# Side-chain swaps in a minibinder against ribonuclease VapC

The target is ribonuclease VapC from Alphaproteobacteria: MYLLDTNIVSETIRPVPDHNVAIWLLSQPTEALWISVLTIAEIERGIALAEQRDTARARQLSGWLEGLLTQYQDQIVPVDRATARIWGRMAAATTDLDIDAAIAATASAHGWTVATRNVRDFSRFGVPVFNPFPAST

The starting design is an 80-residue minibinder: MTATERKFQEILELAKKNYNYFLDHYEDAVERGIDPEEAFQSEEDAFNYAAEGIIEYAIQQGFPEAEAEKLRDALREALQ

A model of the two together, with the target as the first chain:
């Protein structure tokens, strides 16, 4: 089971996505891939910012988000009470309640691996990490 | 079928999904008028990109490079 970081999810909207990421995503059973409600919040924030500058871009991002919500409808994981307790303890080593700590806490609570380009950002929380991007990028 | 032939067919099914994924990106970019420098230039470019990716994947799965290269022609035939 994998919890997808925003960097992995956002690769899918690029005109020419990385083929290692694409093949990895397509090779996984659909039930093995999860996204956090916090990733949805990050995407919505990006859409809201785009609406101020580029309406066509905002519509593109919104359409992509709707497709994502349909694709993952039963595999969007909330931050529940058990996760919130782990999150608080992980974030004690940081200066605030870090969103990366929340994603790591989510993965820890479920025994999942975090899929991310930013291995160092998540390894510090002691959770399993996998990077589907090529090693020399 | 041998175990190797079954694995090759599994990778070929993944190759079809992978091509359709990149074909969809090409078609979407054409529909929206995305900058050609940021998008696939043709359906053949999308095919070549997808084929390169699946060949690399097959090599990572333990196929000899010569056997993995057969996926390009197998994919093209399967899409006819």
């Amino acid at each position: 089971m994998y919890l997808l970081d925003t960097n992995i999810v956002s690769e899918t909207i690029r005109p020419v996505p990385d083929h290692n990421v694409a093949i990895w995503l397509l090779s996984q059973p659909t039930e093995a891939l999860w996204i956090s409600v916090l990733t949805i919040a990050e995407i919505e924030r990006g859409i809201a910012l785009a609406e101020q500058r580029d309406t066509a871009r905002a519509r593109q991002l919104s359409g992509w988000l709707e497709g994502l919500l349909t694709q993952y409808q039963d595999q969007i994981v909330p931050v529940d009470r058990a996760t919130a307790r782990i999150w608080g303890r992980m974030a004690a080593a940081t200066t605030d309640l870090d969103i990366d700590a929340a994603i790591a806490a989510t993965a820890s609570a479920h025994g999942w691996t975090v899929a991310t380009r930013n291995v160092r950002d998540f390894s510090r929380f002691g959770v399993p990490v996998f990077n589907p991007f090529p090693a020399s990028t | 079928m041998t175990a190797t032939e079954r694995k090759f067919q599994e990778i070929l099914e993944l190759a079809k999904k992978n091509y359709n994924y990149f074909l969809d990106h090409y078609e979407d970019a054409v529909e929206r008028g995305i900058d050609p420098e940021e998008a696939f230039q043709s359906e053949e470019d999308a095919f070549n990109y997808a084929a390169e990716g699946i060949i690399e994947y097959a090599i990572q799965q333990g196929f000899p490079e010569a056997e993995a290269e057969k996926l390009r022609d197998a994919l093209r035939e399967a899409l006819q």

The site centres on a target loop, Arg14 to Asp18, and the following helix, which presents His19, Asn20, Ala22, Ile23, Leu26 and Ser27. Target Thr12 and Gln60 complete it. The binder meets this surface with two helices and the loop between them.

All structures and outcomes here are computed, and no affinity has been measured. Each candidate makes one swap in the baseline, the best design so far.

## 1. Phe40 to Met

If Phe40 to Met is tested, it should come out far behind the baseline. In the binder's loop, Phe40 rests against target Val16, whereas methionine leaves no reliably predicted complex. A flexible chain may be a poor substitute for the ring's rigid face.

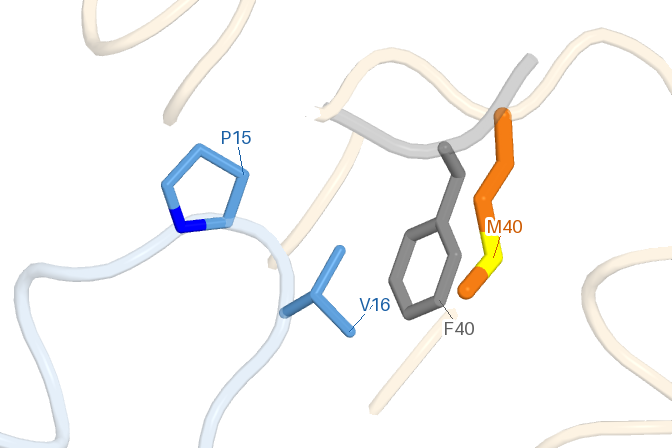
Binder Phe40 (gray) to Met (orange), with target Pro15 and Val16 in blue. These views use one predicted model apiece and draw its polar contacts as dashes; the description keeps to bonds found in a majority of the models.

## 2. Leu14 to Ile

For Leu14 to Ile, the predicted verdict is a badly impaired binder. Leu14, on the binder's first helix, lies against target Leu26 and Ser27. With isoleucine, the binder's placement becomes uncertain. Volume is unchanged, so branching nearer the backbone probably upsets the fit or the helix.

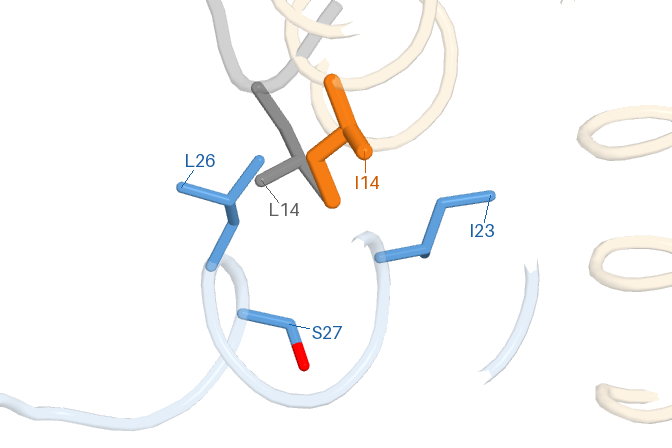
Binder Leu14 to Ile, beside target Ile23, Leu26 and Ser27.

## 3. Ile54 to Leu

With Ile54 to Leu, predicted binding moves sharply downward. Ile54, on the binder's second helix, only grazes target Ile23, yet the leucine variant finds no convincing binding mode. So faint a contact hardly explains the loss, which may involve the binder's own packing.

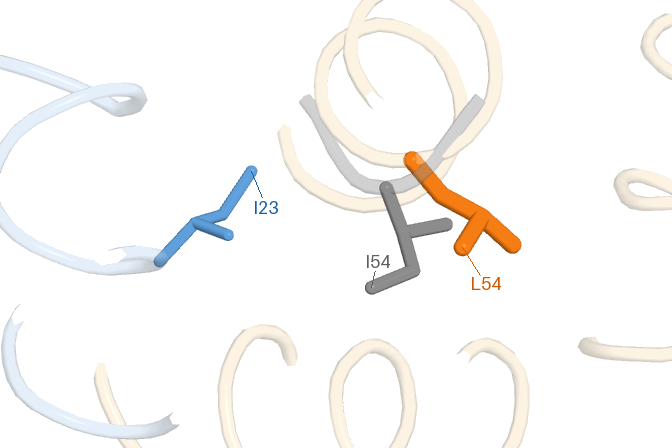
Binder Ile54 to Leu, with target Ile23.

## 4. Phe40 to Trp

In the prediction, the Phe40 to Trp mutant looks like a long step backward. Phenylalanine's contact with target Val16 gives way to a complex too uncertain to interpret. Since both methionine and a larger ring fare badly, this loop position seems to need a particular shape as well as hydrophobicity.

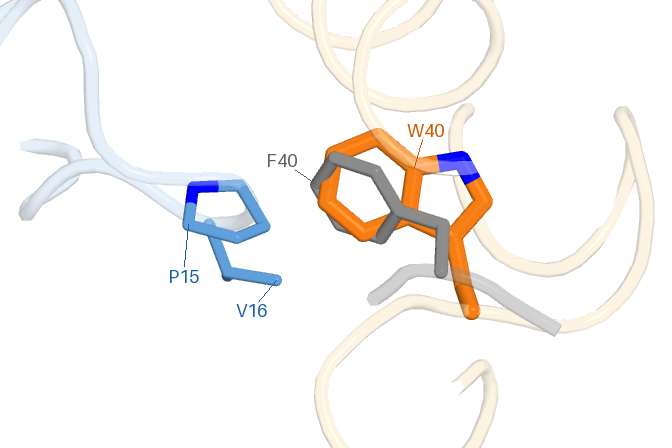
Binder Phe40 to Trp, near target Pro15 and Val16.

## 5. Asp35 to Pro

Put to the test, Asp35 to Pro is expected to finish ahead of the baseline. Neither residue keeps a lasting contact with the target, so contacts do not explain the gain. Proline restricts the backbone and may steady the binder loop, whose Ile34 and Phe40 meet target Pro15 and Val16. The swap joins the baseline.

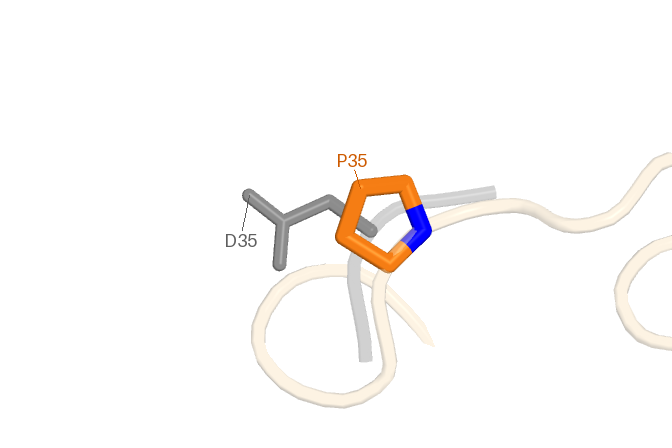
Binder Asp35 to Pro, with no target residue near enough to draw.

## 6. Phe22 to Ile

The computed verdict on Phe22 to Ile is an equivalent binder. From the first helix, Phe22 covers target Pro17, His19 and Ala22. The smaller isoleucine reaches only Pro17, while binder Leu14 picks up target Ile23, which may compensate. The baseline keeps Phe22.

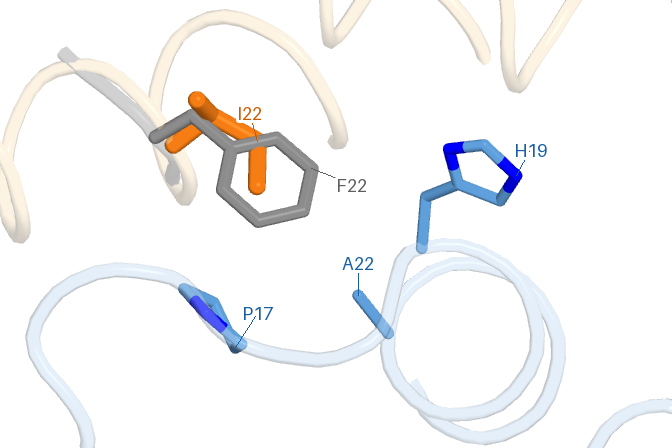
Binder Phe22 to Ile, with target Pro17, His19 and Ala22.

## 7. Ile54 to Phe

Ile54 to Phe sends predicted binding steeply downward. Isoleucine brushes target Ile23, but the phenylalanine variant cannot be placed with confidence. The ring may crowd its neighbours, although the earlier loss with leucine suggests that shape matters as well as bulk.

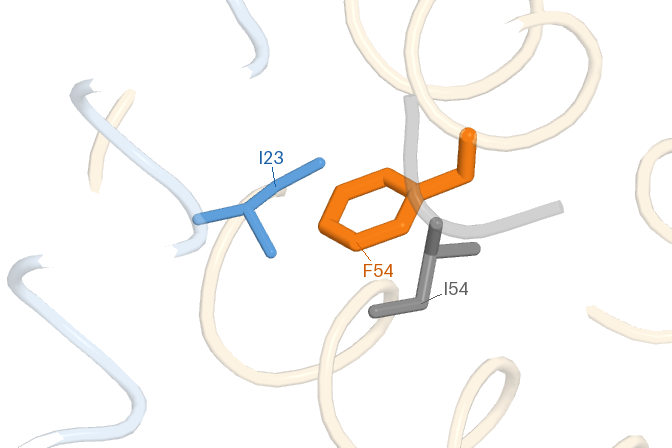
Binder Ile54 to Phe, beside target Ile23.

## 8. Leu14 to Met

As modelled, Leu14 to Met looks like a major setback. Leucine's contacts with target Leu26 and Ser27 are replaced by no dependable arrangement. Two nonpolar substitutes of similar size have now fared badly, which points to a need for leucine's forked tip.

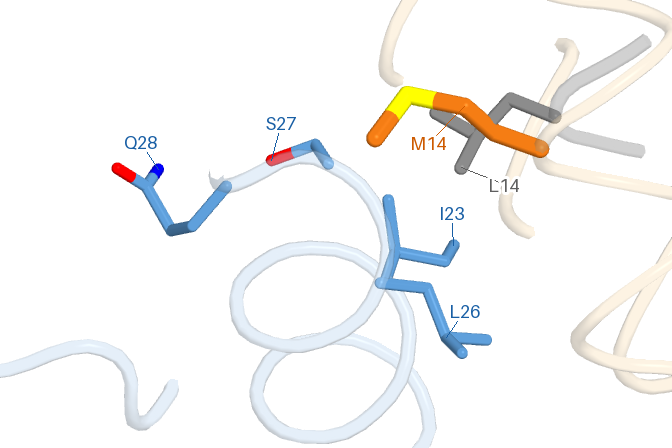
Binder Leu14 to Met, overlaid on the earlier design's pose, with target Ile23, Leu26, Ser27 and Gln28.

## 9. Ile54 to Gly

If Ile54 to Gly is tested, it should trail the baseline by a wide margin. Glycine removes the side chain that skims target Ile23, and no trustworthy complex emerges. It may leave a cavity and loosen the helix. Reshaping, enlarging and removing this side chain all cost heavily, consistent with a close-fitting structural role.

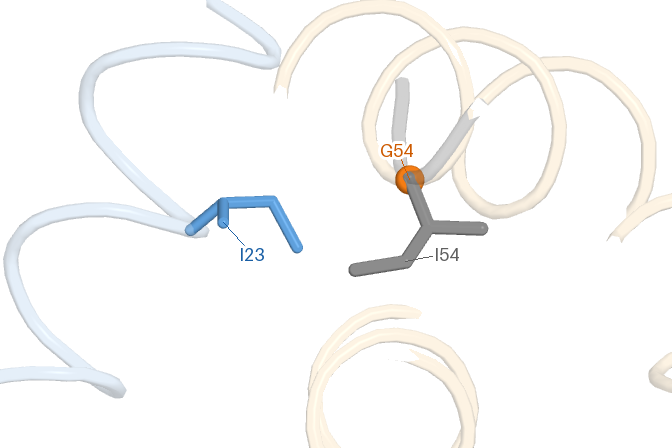
Binder Ile54 to Gly, near target Ile23.

## 10. Asn18 to Ala

For Asn18 to Ala, the predicted verdict is an improved binder. Both residues touch target Ile23 from the first helix, but with alanine, binder Leu14 also reaches Ile23 and binder Tyr57 reaches target Ser27. Alanine favors helices and avoids holding a polar amide against a nonpolar surface, and its small size may let both helices settle closer. The baseline now carries Ala18 and Pro35.

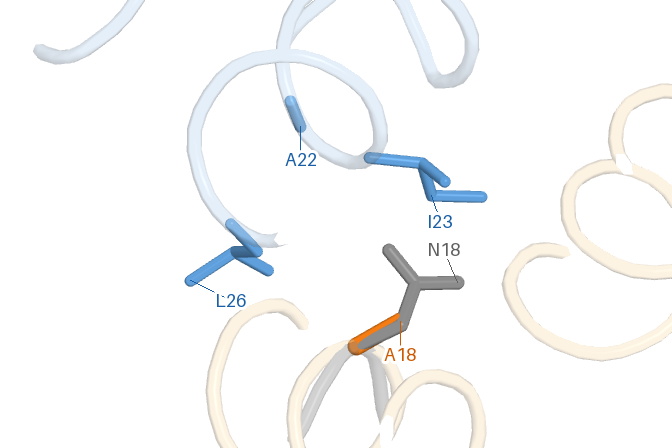
Binder Asn18 to Ala, with target Ala22, Ile23 and Leu26.

## 11. Tyr21 to Phe

Tyr21 to Phe moves predicted binding in neither direction. On the first helix, Tyr21 lies against target Ala22 and Leu26. Phenylalanine keeps both and adds target Thr12 and Pro17 without evident benefit. The ring appears to do the work, with the hydroxyl dispensable. Tyr21 stays.

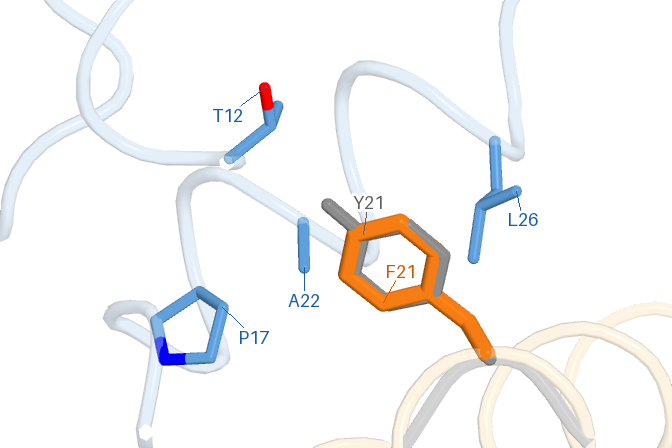
Binder Tyr21 to Phe, among target Thr12, Pro17, Ala22 and Leu26.

## 12. Tyr49 to Ser

In the prediction, Tyr49 to Ser looks like a large step backward. From the second helix, Tyr49 nestles against target Val16 and His19 and hydrogen-bonds to the backbone of Pro17 and His19. Serine scarcely reaches His19 and is presumably too short to span the gap. A hydrogen bond gained between binder Glu56 and target Asn20 does not make up the loss.

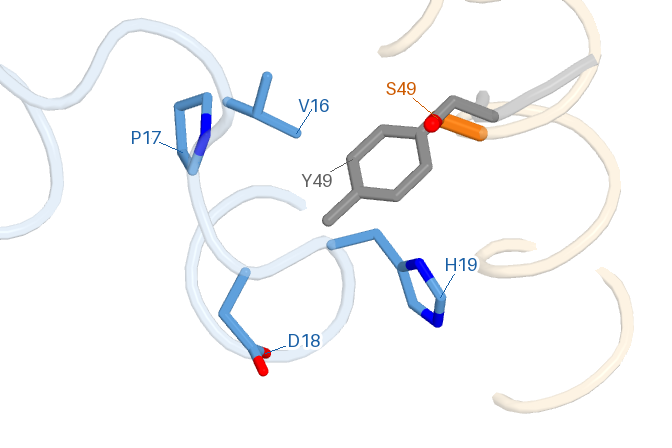
Binder Tyr49 to Ser, with target Val16, Pro17, Asp18 and His19.

## 13. Tyr49 to Gln

Put to the test, Tyr49 to Gln is expected to fall far behind the baseline. Glutamine hydrogen-bonds to target His19, as binder Glu56 now does too, but tyrosine's packing and backbone bonds disappear. Polar contact alone seems unable to replace a ring seated against this loop.

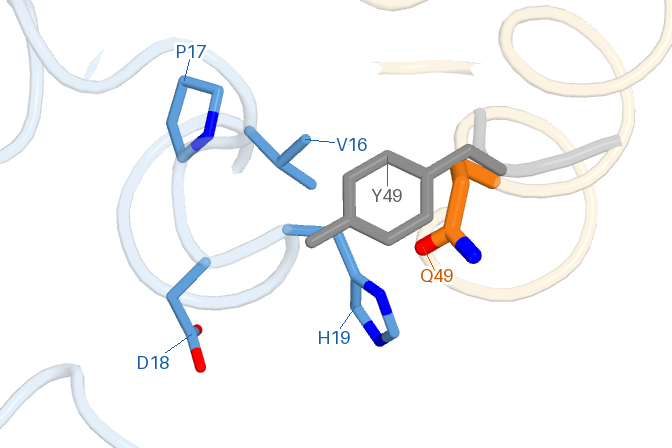
Binder Tyr49 to Gln, beside target Val16, Pro17, Asp18 and His19.

## 14. Tyr21 to Arg

The computed verdict on Tyr21 to Arg is a severely impaired binder. Tyrosine covers target Ala22 and Leu26, whereas arginine leaves the binding mode unresolved. This nonpolar patch accepts either ring tried, and probably offers little to a flexible, charged side chain.

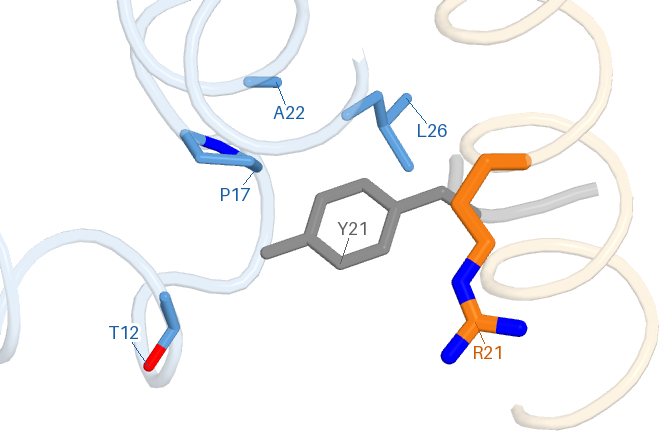
Binder Tyr21 to Arg, with target Thr12, Pro17, Ala22 and Leu26.

## 15. Tyr49 to His

With Tyr49 to His, predicted binding stays about level. Histidine retains the packing against target Val16 and His19 and the bond to Pro17's backbone. The bond to His19's backbone goes, while binder Glu56 gains one to target Asn20. A flat ring that can hydrogen-bond seems to supply what serine and glutamine lack. The baseline keeps Tyr49.

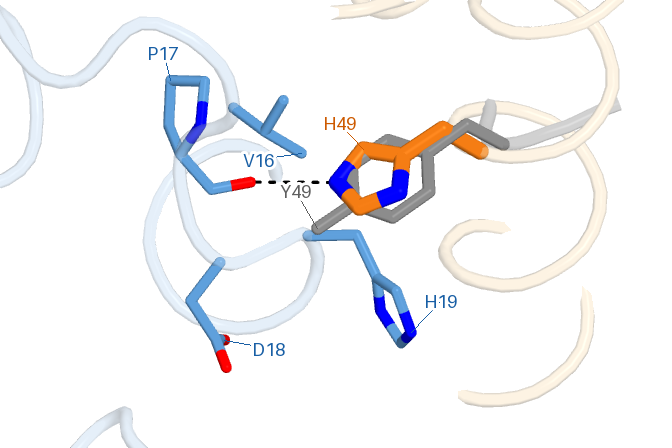
Binder Tyr49 to His, near target Val16, Pro17, Asp18 and His19.

## 16. Ala39 to Arg

As modelled, the Ala39 to Arg mutant looks like a wash. At this binder loop position, either residue makes only glancing contact with target Pro15 and Val16. The added length and charge probably extend into solvent. Ala39 remains.

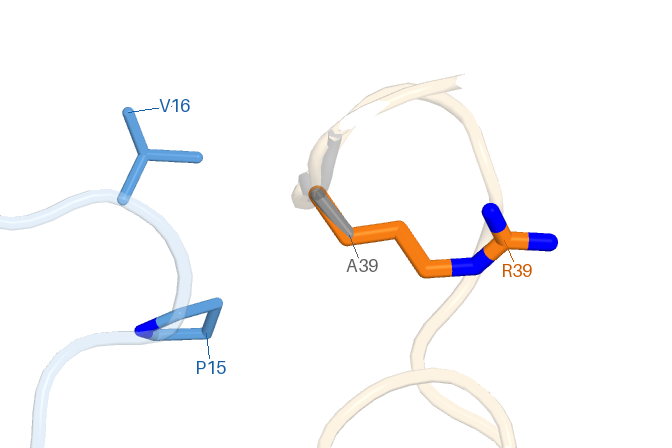
Binder Ala39 to Arg, with target Pro15 and Val16.

## 17. Ala18 to Tyr

If Ala18 to Tyr is tested, it should finish far below the baseline. Alanine touches only target Ile23, while tyrosine also meets His19, Ala22 and Leu26 and hydrogen-bonds to His19. However, binder Tyr21 loses target Ala22, and binder Phe22 loses target His19 and Ala22. The large ring apparently gains its contacts by displacing its neighbours.

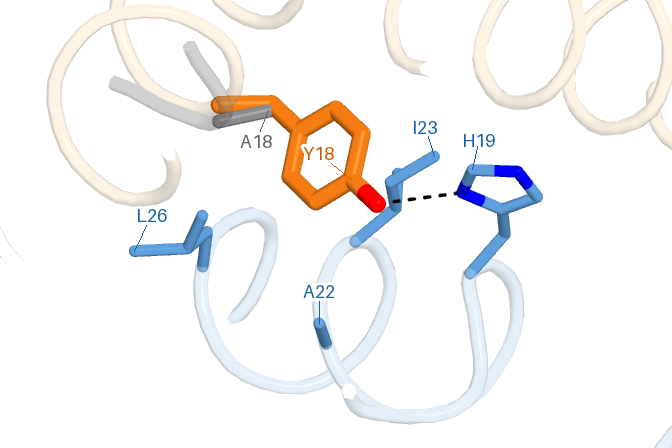
Binder Ala18 to Tyr, among target His19, Ala22, Ile23 and Leu26.

## 18. Gly53 to Leu

For Gly53 to Leu, the predicted verdict is a much poorer binder. On the second helix, Gly53 lightly touches target His19 and Ile23. With leucine, no credible complex is obtained, perhaps because the target helix approaches too closely to admit a bulky side chain.

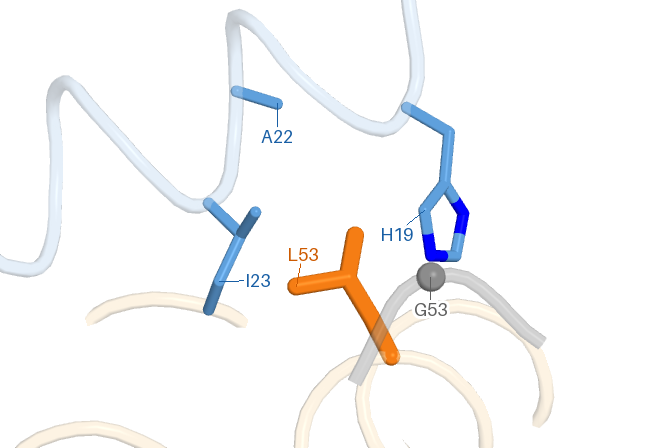
Binder Gly53 to Leu, with target His19, Ala22 and Ile23.

## The final design and what the target favors

The best design combines Asp35 to Pro with Asn18 to Ala and is predicted to bind far better than the start: MTATERKFQEILELAKKAYNYFLDHYEDAVERGIPPEEAFQSEEDAFNYAAEGIIEYAIQQGFPEAEAEKLRDALREALQ

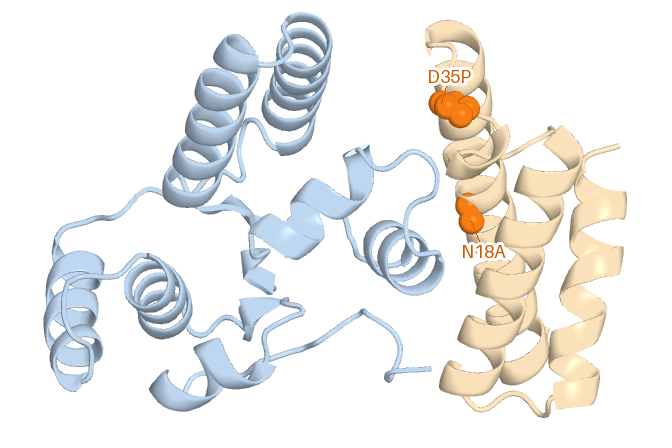
The whole final complex, with the target pale blue, the binder pale orange and side chains that differ from the start as orange spheres.

Against the target helix, the predictions favor a closely fitted, largely nonpolar binder face: leucine at 14, a small alanine at 18, and tyrosine or phenylalanine at 21. Position 22 accepts either phenylalanine or isoleucine.

Against the target loop, they favor phenylalanine at binder position 40 and a hydrogen-bonding ring, tyrosine or histidine, at 49. Proline at 35 and isoleucine at 54 are also preferred, possibly because they support the binder's own shape. Binder His25, Arg32, Ile34 and Tyr57 contact the target too, but their preferences are untested.

The predictions argue against bulk at 18 or 53, arginine at 21, ringless polar residues at 49, and even conservative swaps at 14, 40 and 54. On this surface, they favor side chains that fit and leave room for their neighbours over those that simply touch more of the target.